The starting design was a 113-residue nanobody (VHH) set against a DUF4313 domain-containing protein from Ruminococcus gnavus. Residues are numbered sequentially along each chain, not by an antibody scheme.

Target sequence: MTNRRILDYNWEYGTEKIMIHVGKYESGGLYIGMLCEIDGNLEFFSDLTKNIPGYELAYNEAYITYDFRKSNLAFIERYKLGVLKPAYARSGFCTYPMVAFDLKRLAELDPEGTKQFAQQVGIELG

Starting nanobody: EVQLVESGGGVVQPGGSLRLSCVASRIGIINYRTAWYRQTPGNQRDWLATILGIGNPDYADSVKGRFTVSRDNAKNTVYLQMNSLRPEDTALYYCRDEGLDYWGQGTLVTVSS

The predicted pose of the binder on its target:
């Protein structure tokens, strides 16, 4: 059994029950994705963040993926995952907003993933 | 730090089988999108297969029906079962965490008599 909390994700196709998954990109940045449960198995649902090279980010900052961006930003706000910053990245034909995430909040939602991330980047969650 | 480690490569005769393993070597959690690639000298890495969770994997046409990818979440391991091997399957085989962009170091498979 995962110790992740189940959350509601609202998008154009309705509402899905998802759990966040916190990790670290090989490049070093914060990854947040979403998993769902199908017939008792955890499955990939969607990415919340996007890894965009060439930008310097603080350990808690990440760009939000373009797909379903409005739904993603609303989800972040609803669950108080972080604060939208006035910074953007451009890649291809898309512009990606930046969010500064609250790692203590993420630890409430994905304790193990957030603990591993914090250890990998050398911070304490308190 | 997270590392992916492939194993199970070796020398096998045409028509033979091998099973490759991909495991996180430390505290790593394999992302729910793991893929296998292979590479011959002087060429780009070719995508072979991707598995999302423990569900239905997807395969490149060149290996469909011969290769099977599977996942054991309890062991944090992804497998590539390779059957009916051919000389053109000779390559360095890599696993990759598609979500987090980690690559393994590769394991060599040689198919020759």
């Amino acid at each position: 059994m995962t110790n992740r909390r189940i959350l509601d994700y609202n998008w154009e196709y309705g509402t899905e029950k998802i759990m966040i998954h916190v990790g670290k990109y090989e490049s070093g940045g914060l990854y947040i994705g979403m998993l769902c449960e199908i017939d008792g198995n955890l499955e990939f649902f969607s990415d919340l963040t996007k890894n965009i090279p060439g930008y310097e980010l603080a350990y808690n900052e990440a760009y939000i993926t373009y797909d379903f961006r409005k739904s993603n930003l609303a989800f972040i706000e609803r669950y108080k995952l972080g604060v939208l910053k006035p910074a953007y990245a451009r890649s291809g034909f898309c512009t990606y907003p930046m969010v500064a995430f609250d790692l203590k909040r993420l630890a409430e939602l994905d304790p193990e993933g957030t603990k591993q991330f914090a250890q990998q980047v050398g911070i304490e969650l308190g | 730090e997270v590392q992916l480690v492939e194993s199970g490569g070796g020398v096998v005769q045409p028509g033979g089988s091998l099973r490759l393993s991909c495991v996180a070597s430390r505290i790593g959690i394999i992302n729910y999108r793991t893929a296998w690639y292979r590479q011959t000298p002087g060429n780009q890495r070719d995508w072979l297969a991707t598995i999302l969770g423990i569900g239905n994997p997807d395969y490149a046409d060149s290996v469909k029906g011969r290769f099977t990818v599977s996942r054991d979440n309890a062991k944090n391991t992804v497998y590539l079962q390779m059957n009916s091997l051919r000389p053109e399957d000779t390559a360095l085989y890599y696993c990759r965490d598609e979500g987090l962009d980690y690559w393994g170091q590769g394991t060599l498979v040689t198919v020759s008599s």

The nanobody sat mainly on the target's strands, using CDR1 and CDR3. In CDR1, Ile27 met target Gln116, Tyr32 lay against target Leu35 and Leu42, and Arg33 rested on target Phe44 while forming a salt bridge with Asp47. In CDR3, Leu100 covered target Tyr25 and Tyr31 and paired its backbone with that of Glu26, while Tyr102 bonded to or leaned on target residues Lys24 to Glu26.

Every structure and every gain or loss in binding described here was computed, and none was checked by experiment. Each design was made from, and compared with, the best one so far, called the incumbent. Mutations are always in the nanobody.

Design 1 changed Ile27 to Ser in CDR1 and Asp101 to Thr in CDR3, and was a far poorer predicted binder. No reliable pose emerged. Ile27 had packed against target Gln116 and bonded to it through its backbone, whereas Asp101 only grazed target Glu26 and Asn51. Losing either the bulk at 27 or the charge at 101 could have been responsible.

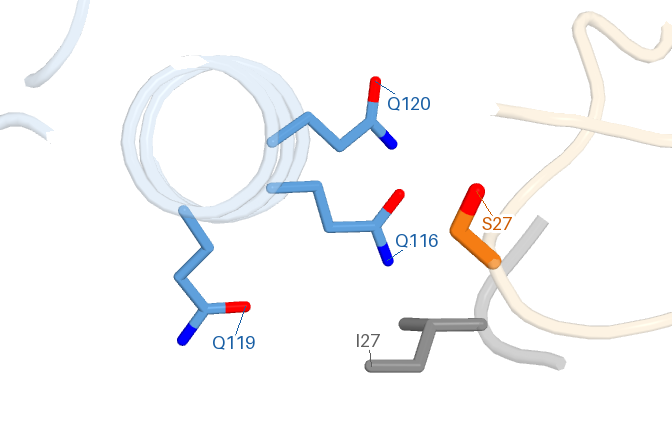
Ile27 to Ser, laid onto the incumbent's pose, with the old side chain in gray, the new one in orange and target Gln116, Gln119 and Gln120 in blue. Dashes in these pictures mark polar contacts in a single prediction; some don't hold up in repeat predictions, and the text doesn't count them.

Design 2, with Leu52 to Asn and Gly53 to Met in CDR2, was also a much poorer predicted binder and could not be placed with confidence. The original residues hardly reached target Glu43, so lost contacts did not explain the result. Replacing a flexible glycine may have disturbed the loop.

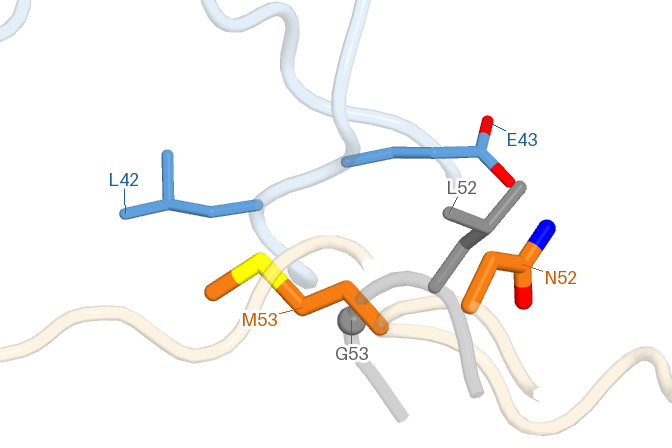
Leu52 to Asn and Gly53 to Met beside target Leu42 and Glu43.

In design 3, Gly99 to Thr and Asp101 to Glu in CDR3 gave a better predicted binder. Gly99 had only brushed target Tyr25 and Tyr31, but threonine supplied a side chain that packed on Tyr31. Glutamate, a methylene longer than aspartate, reached target Asn51 to hydrogen-bond and pack with it. Leu100 lost its packing on target Tyr25. Either mutation may have driven the gain, and both passed into the new incumbent.

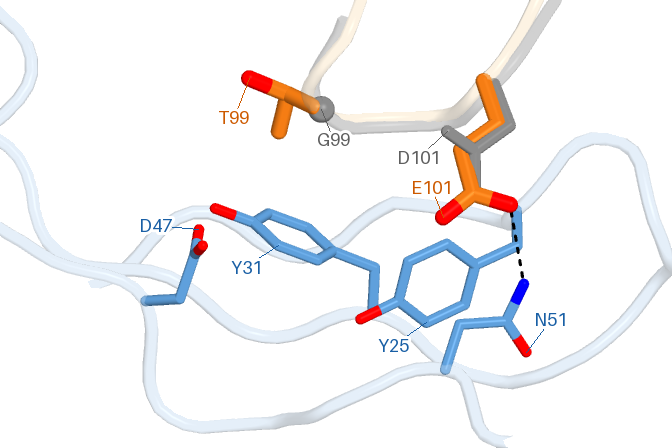
Gly99 to Thr and Asp101 to Glu with target Tyr25, Tyr31, Asp47 and Asn51.

Design 4 combined Tyr32 to Phe, Arg33 to Phe and Tyr102 to Glu. It came out a far poorer predicted binder, with no dependable pose. Tyr32, by then against target Leu35, Glu43 and Phe44, lost only a hydroxyl. The other mutations were harsher: Phe33 could not form a salt bridge with target Asp47, and Glu102 put a negative charge where a ring had lain on target Tyr25 and Glu26.

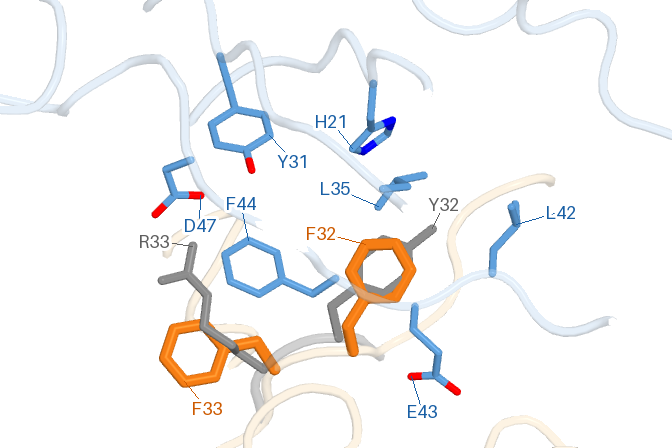
Tyr32 to Phe and Arg33 to Phe, laid onto the incumbent's pose, near target Leu35, Glu43, Phe44 and Asp47.

Leu100 to Val and Tyr102 to Phe made design 5 a much poorer predicted binder. Its position on the target was uncertain. Valine has less reach than the leucine that had covered target Tyr31, and phenylalanine lacks the hydroxyl that presumably bonded to the backbone of target Lys24. Conservative as they looked, the pair was not tolerated.

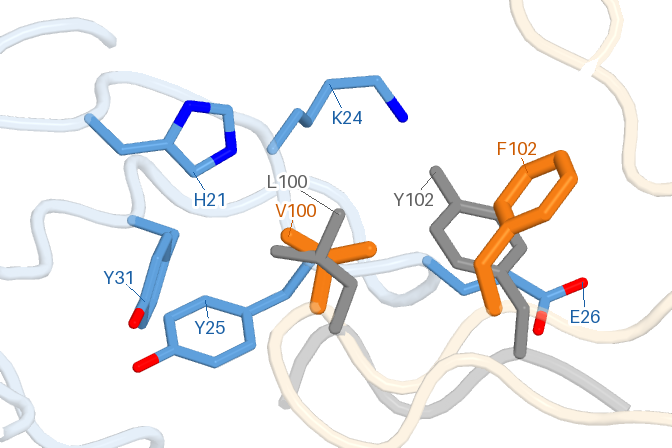
Leu100 to Val and Tyr102 to Phe with target Lys24, Tyr25, Glu26 and Tyr31.

Design 6 carried Leu52 to Ile and Leu100 to Gln, and was a far poorer predicted binder. Gln100 kept leucine's contacts with target Glu26 and Tyr31 and added hydrogen bonds to target His21 and the Lys24 backbone. However, the pose shifted, Ile52 lost the hold that leucine had on target Phe44, and framework Arg71 lost its salt bridge with target Glu43. The new hydrogen bonds apparently did not make up for those losses.

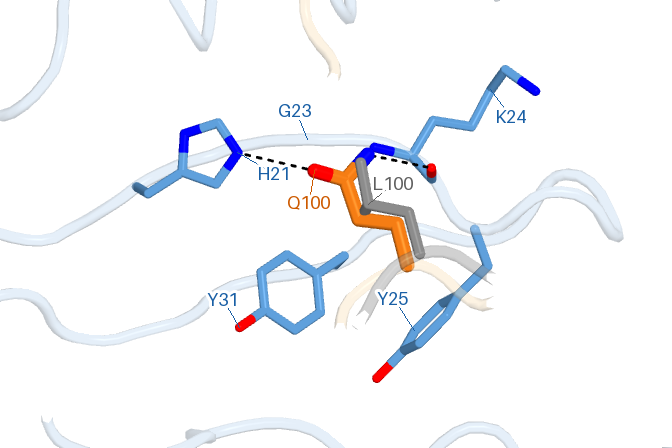
Leu100 to Gln among target His21, Gly23, Lys24, Tyr25 and Tyr31.

With Arg33 to Leu and Tyr102 to Lys, design 7 was a much poorer predicted binder and found no trustworthy pose. Leucine could in principle pack on target Phe44 but offered Asp47 no charge. Lysine removed the ring from target Tyr25 and Glu26 and brought a positive charge near target Lys24.

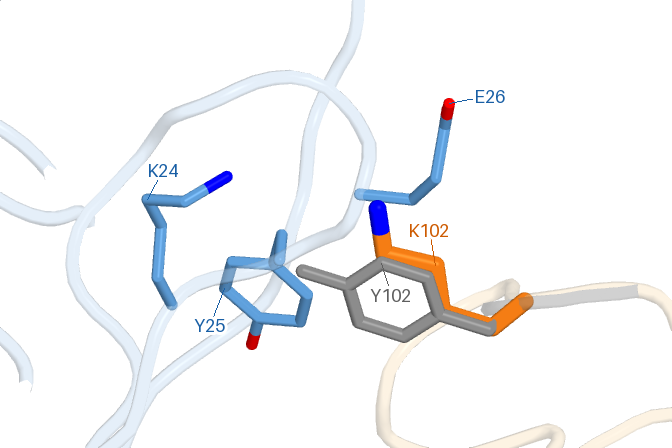
Tyr102 to Lys, laid onto the incumbent's pose, beside target Lys24, Tyr25 and Glu26.

Design 8 made the mutations Arg33 to Asn, Ile54 to Leu and Tyr102 to Ser. The result was a far poorer predicted binder that could not be reliably positioned. Asparagine is short and neutral, a weak substitute opposite target Asp47, and serine keeps a hydroxyl without tyrosine's reach. Leucine reshaped the CDR2 side chain that had touched target Ile38 and Glu43, but its effect could not be separated from the others.

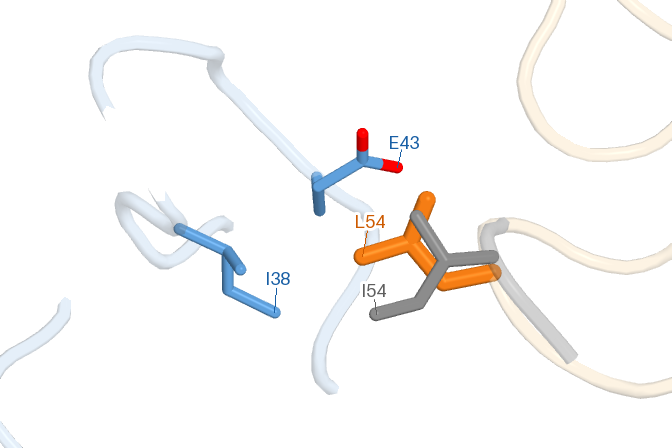
Ile54 to Leu, laid onto the incumbent's pose, next to target Ile38 and Glu43.

Design 9 changed only Glu101 to Val and was a much poorer predicted binder, lacking a credible pose. Valine's side chain cannot make the hydrogen bond that glutamate had made to target Asn51. As a lone mutation, it showed that this position mattered, probably because it needed a polar group with enough reach.

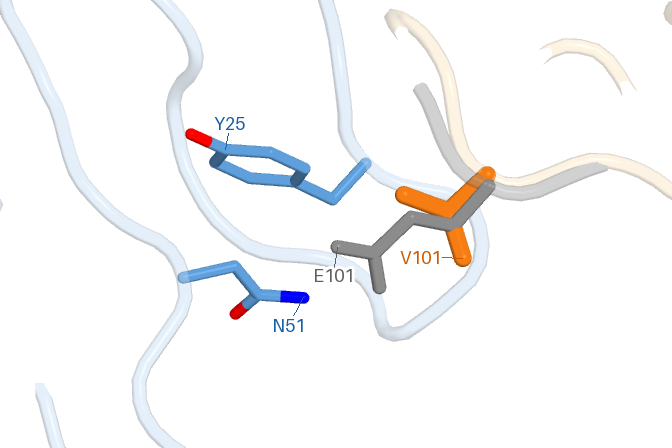
Glu101 to Val, laid onto the incumbent's pose, with target Tyr25 and Asn51.

Arg33 to Ile, the sole mutation in design 10, produced a far poorer predicted binder. No firm placement was found. Arginine had both lain on target Phe44 and paired with Asp47, and isoleucine has neither its length nor its charge. The same loss may have been enough to account for designs 4, 7 and 8.

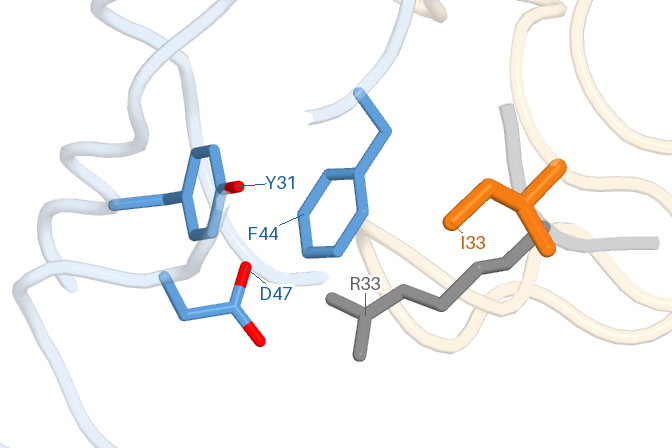
Arg33 to Ile with target Tyr31, Phe44 and Asp47.

Design 11 paired Tyr32 to His with Glu101 to Tyr and proved a much poorer predicted binder, with an unresolved pose. Histidine offered a smaller, more polar ring to target Leu35, Glu43 and Phe44, while tyrosine put a bulky ring where a carboxylate had met target Asn51. Given design 9, position 101 was the likelier cause.

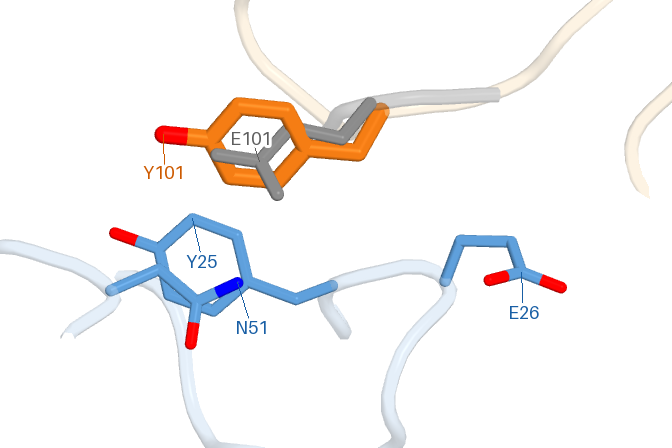
Glu101 to Tyr, laid onto the incumbent's pose, near target Tyr25, Glu26 and Asn51.

In design 12, Ile54 to Leu came with Tyr102 to Gly, giving a far poorer predicted binder and no convincing pose. Leucine kept a similar bulk for target Ile38 and Glu43. Glycine left no side chain for target Lys24, Tyr25 and Glu26, which seemed the more damaging change.

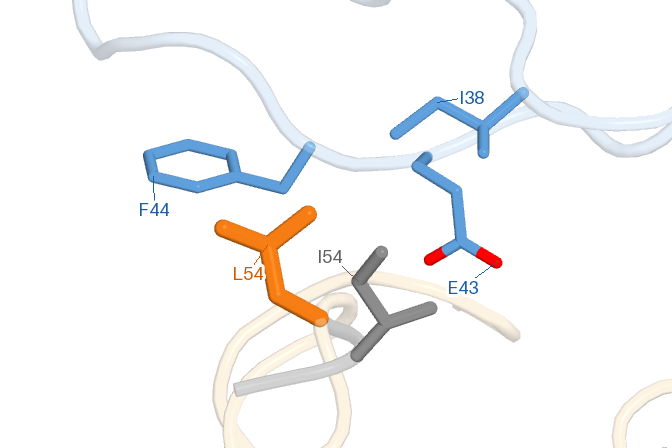
Ile54 to Leu, laid onto the incumbent's pose, with target Ile38, Glu43 and Phe44.

Design 13, carrying Ile27 to Tyr and Glu101 to Leu, was likewise a much poorer predicted binder whose placement stayed unclear. Tyrosine enlarged the residue facing target Gln116, with unknown effect. Leucine, like valine, could not hydrogen-bond through its side chain to target Asn51.

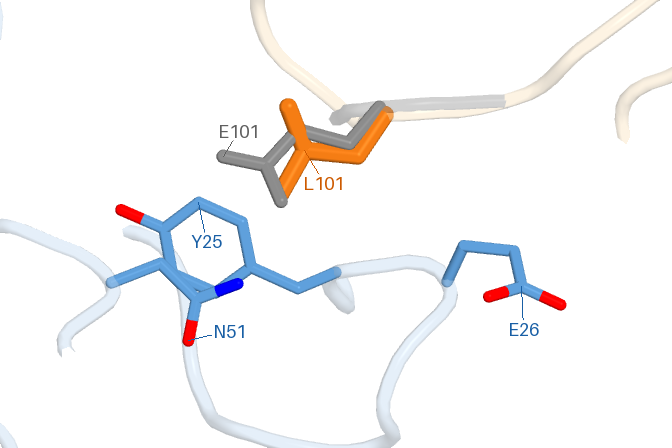
Glu101 to Leu, laid onto the incumbent's pose, beside target Tyr25, Glu26 and Asn51.

Design 14 changed Ile30 to Ser in CDR1 and was a better predicted binder. Isoleucine had scarcely met target Leu42. In a shifted pose, serine hydrogen-bonded to the backbone of Leu42 and paired its own backbone with that of target Phe44. A small polar residue probably let the loop settle against this strand. Asn31 gained packing on target Leu35, Tyr32 moved from target Phe44 to His21, and Ile27 left target Gln116. This design became the incumbent.

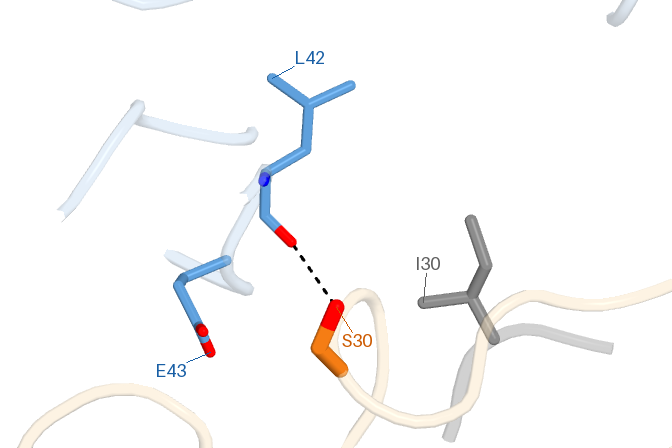
Ile30 to Ser by target Leu42 and Glu43, with the earlier nanobody laid onto the new pose.

Ser30 to Asp and Ile54 to Phe left design 15 a poorer predicted binder. The pose moved, and Asp30 engaged target His21 in place of serine's bonds to the Leu42 and Phe44 backbone. Phe54 spread from target Ile38 onto Cys36 and Glu43, Tyr32 swapped target His21 for Leu35 and Leu42, and Leu100 reached target Gly23. Meanwhile Asn31 left target Leu35 and Arg71 lost its salt bridge with target Glu43. The extra packing seemingly counted for less than the polar contacts given up.

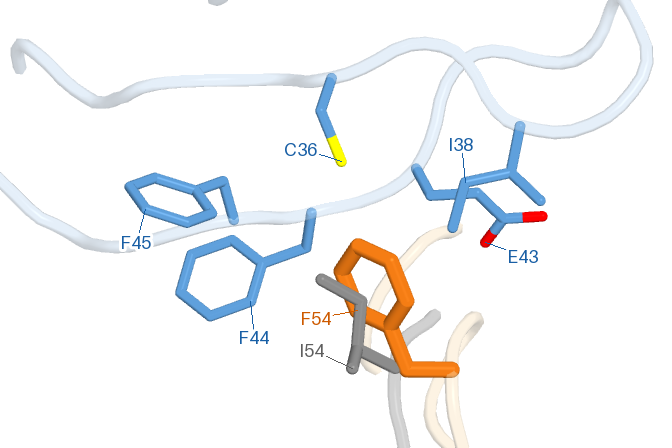
Ile54 to Phe among target Cys36, Ile38, Glu43, Phe44 and Phe45.

Design 16 brought together Asn31 to Tyr, Tyr32 to His and Leu52 to Ile, yielding a better predicted binder that took over as incumbent. Where asparagine had touched only target Leu35, the nanobody's new Tyr31 covered target His21, Leu35 and Leu42, a largely nonpolar patch suited to a ring. His32 hydrogen-bonded to target His21 instead of packing on it, and Ile52 reached target Phe44 where leucine no longer made a lasting contact. No mutation could be credited alone. His32 and Ile52 had appeared in designs 11 and 6, so their effects probably depended on the pose and the accompanying mutations.

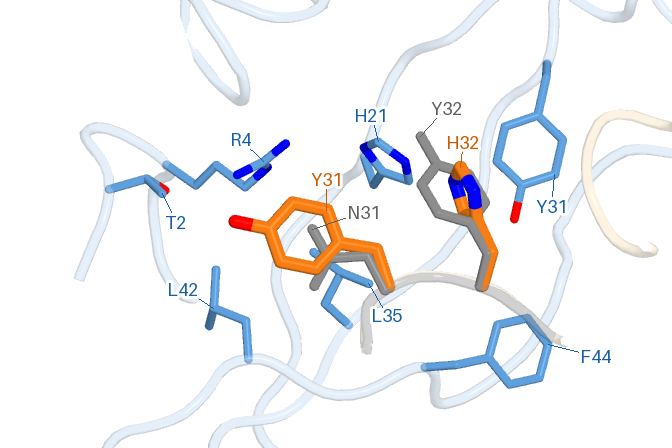
Asn31 to Tyr and Tyr32 to His with target His21, Leu35, Leu42 and Phe44.

Design 17, with Arg33 to Lys, was neither a better nor a poorer predicted binder to any clear degree, and the incumbent kept its arginine. Lysine preserved the packing on target Phe44 and the salt bridge with Asp47. Set beside the uncharged replacements, this suggested that the site needed a long, positive side chain rather than arginine specifically.

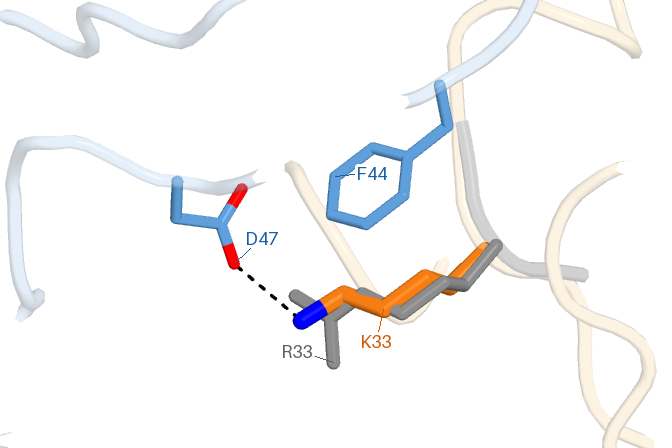
Arg33 to Lys against target Phe44 and Asp47.

In design 18, Ile54 to Ser and Gly55 to Arg in CDR2 made a better predicted binder. Isoleucine had packed on target Ile38 and Glu43, whereas serine hydrogen-bonded to Glu43 through its side chain and backbone. Gly55 had held no lasting contact, but arginine reached the backbone of target Phe44 and Phe45. Hydrogen-bond donors appeared to suit this acidic stretch of strand, though the two mutations were not tested apart. Both were carried forward.

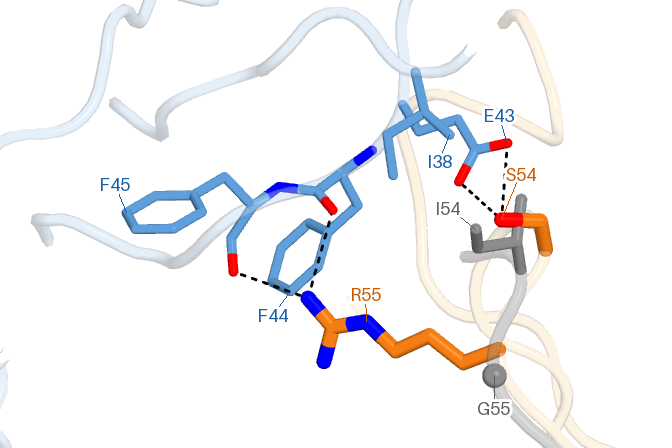
Ile54 to Ser and Gly55 to Arg with target Ile38, Glu43, Phe44 and Phe45.

Design 19 changed the nanobody's Tyr31 to Thr and Leu100 to Met. It was an about equally good predicted binder, so the incumbent stayed. Threonine still packed on target Leu35 and Leu42 but no longer on His21, and His32 traded its hydrogen bond to His21 for packing. Methionine kept the contacts with target Glu26 and Tyr31 and extended to His21, Gly23 and Lys24. The gains and losses may have cancelled.

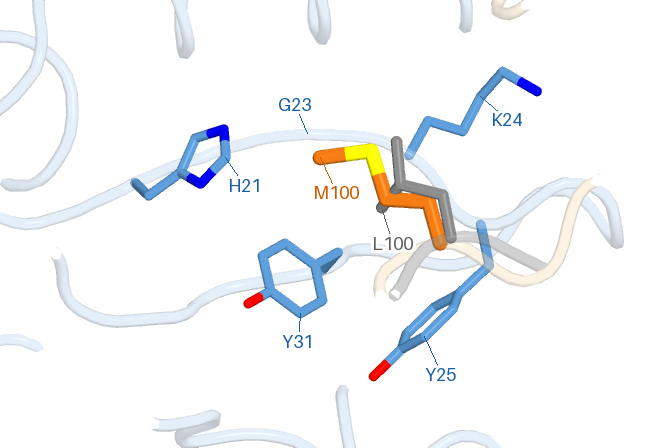
Leu100 to Met among target His21, Gly23, Lys24, Tyr25 and Tyr31.

The best design overall was design 18, a far better predicted binder than the start, with a confidently modelled interface. It carried Ile30 to Ser, Asn31 to Tyr, Tyr32 to His, Leu52 to Ile, Ile54 to Ser, Gly55 to Arg, Gly99 to Thr and Asp101 to Glu. Its framework also took part, with salt bridges from Glu1 to target Lys24 and from Arg71 to target Glu43.

Final nanobody: EVQLVESGGGVVQPGGSLRLSCVASRIGISYHRTAWYRQTPGNQRDWLATIIGSRNPDYADSVKGRFTVSRDNAKNTVYLQMNSLRPEDTALYYCRDETLEYWGQGTLVTVSS

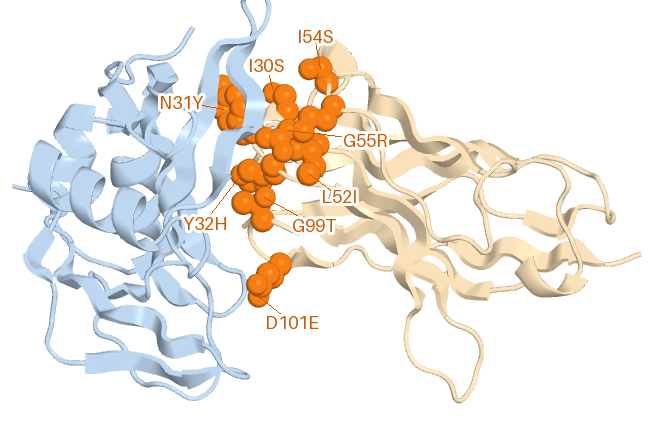
The whole final complex, with the target in pale blue, the nanobody in pale orange and side chains that differ from the start as orange spheres.

The predictions favored a binder that held two stretches of this target. Along target Leu42 to Asp47, they favored a long, positive residue at nanobody position 33 and a small hydrogen-bonding one at 30, each supported by lone mutations. Combined mutations supported donors at 54 and 55, isoleucine at 52 against target Phe44, and Tyr31 and His32 facing the patch around target His21 and Leu35. Around target Lys24 to Glu26, Tyr31 and Asn51, they favored threonine at 99, leucine or possibly methionine at 100, glutamate at 101 and tyrosine at 102, although 102 was never changed alone. They disfavored uncharged residues at 33, hydrophobic ones at 101, replacement of Tyr102, and shifts in pose that gained contacts elsewhere while breaking the salt bridge between Arg71 and target Glu43.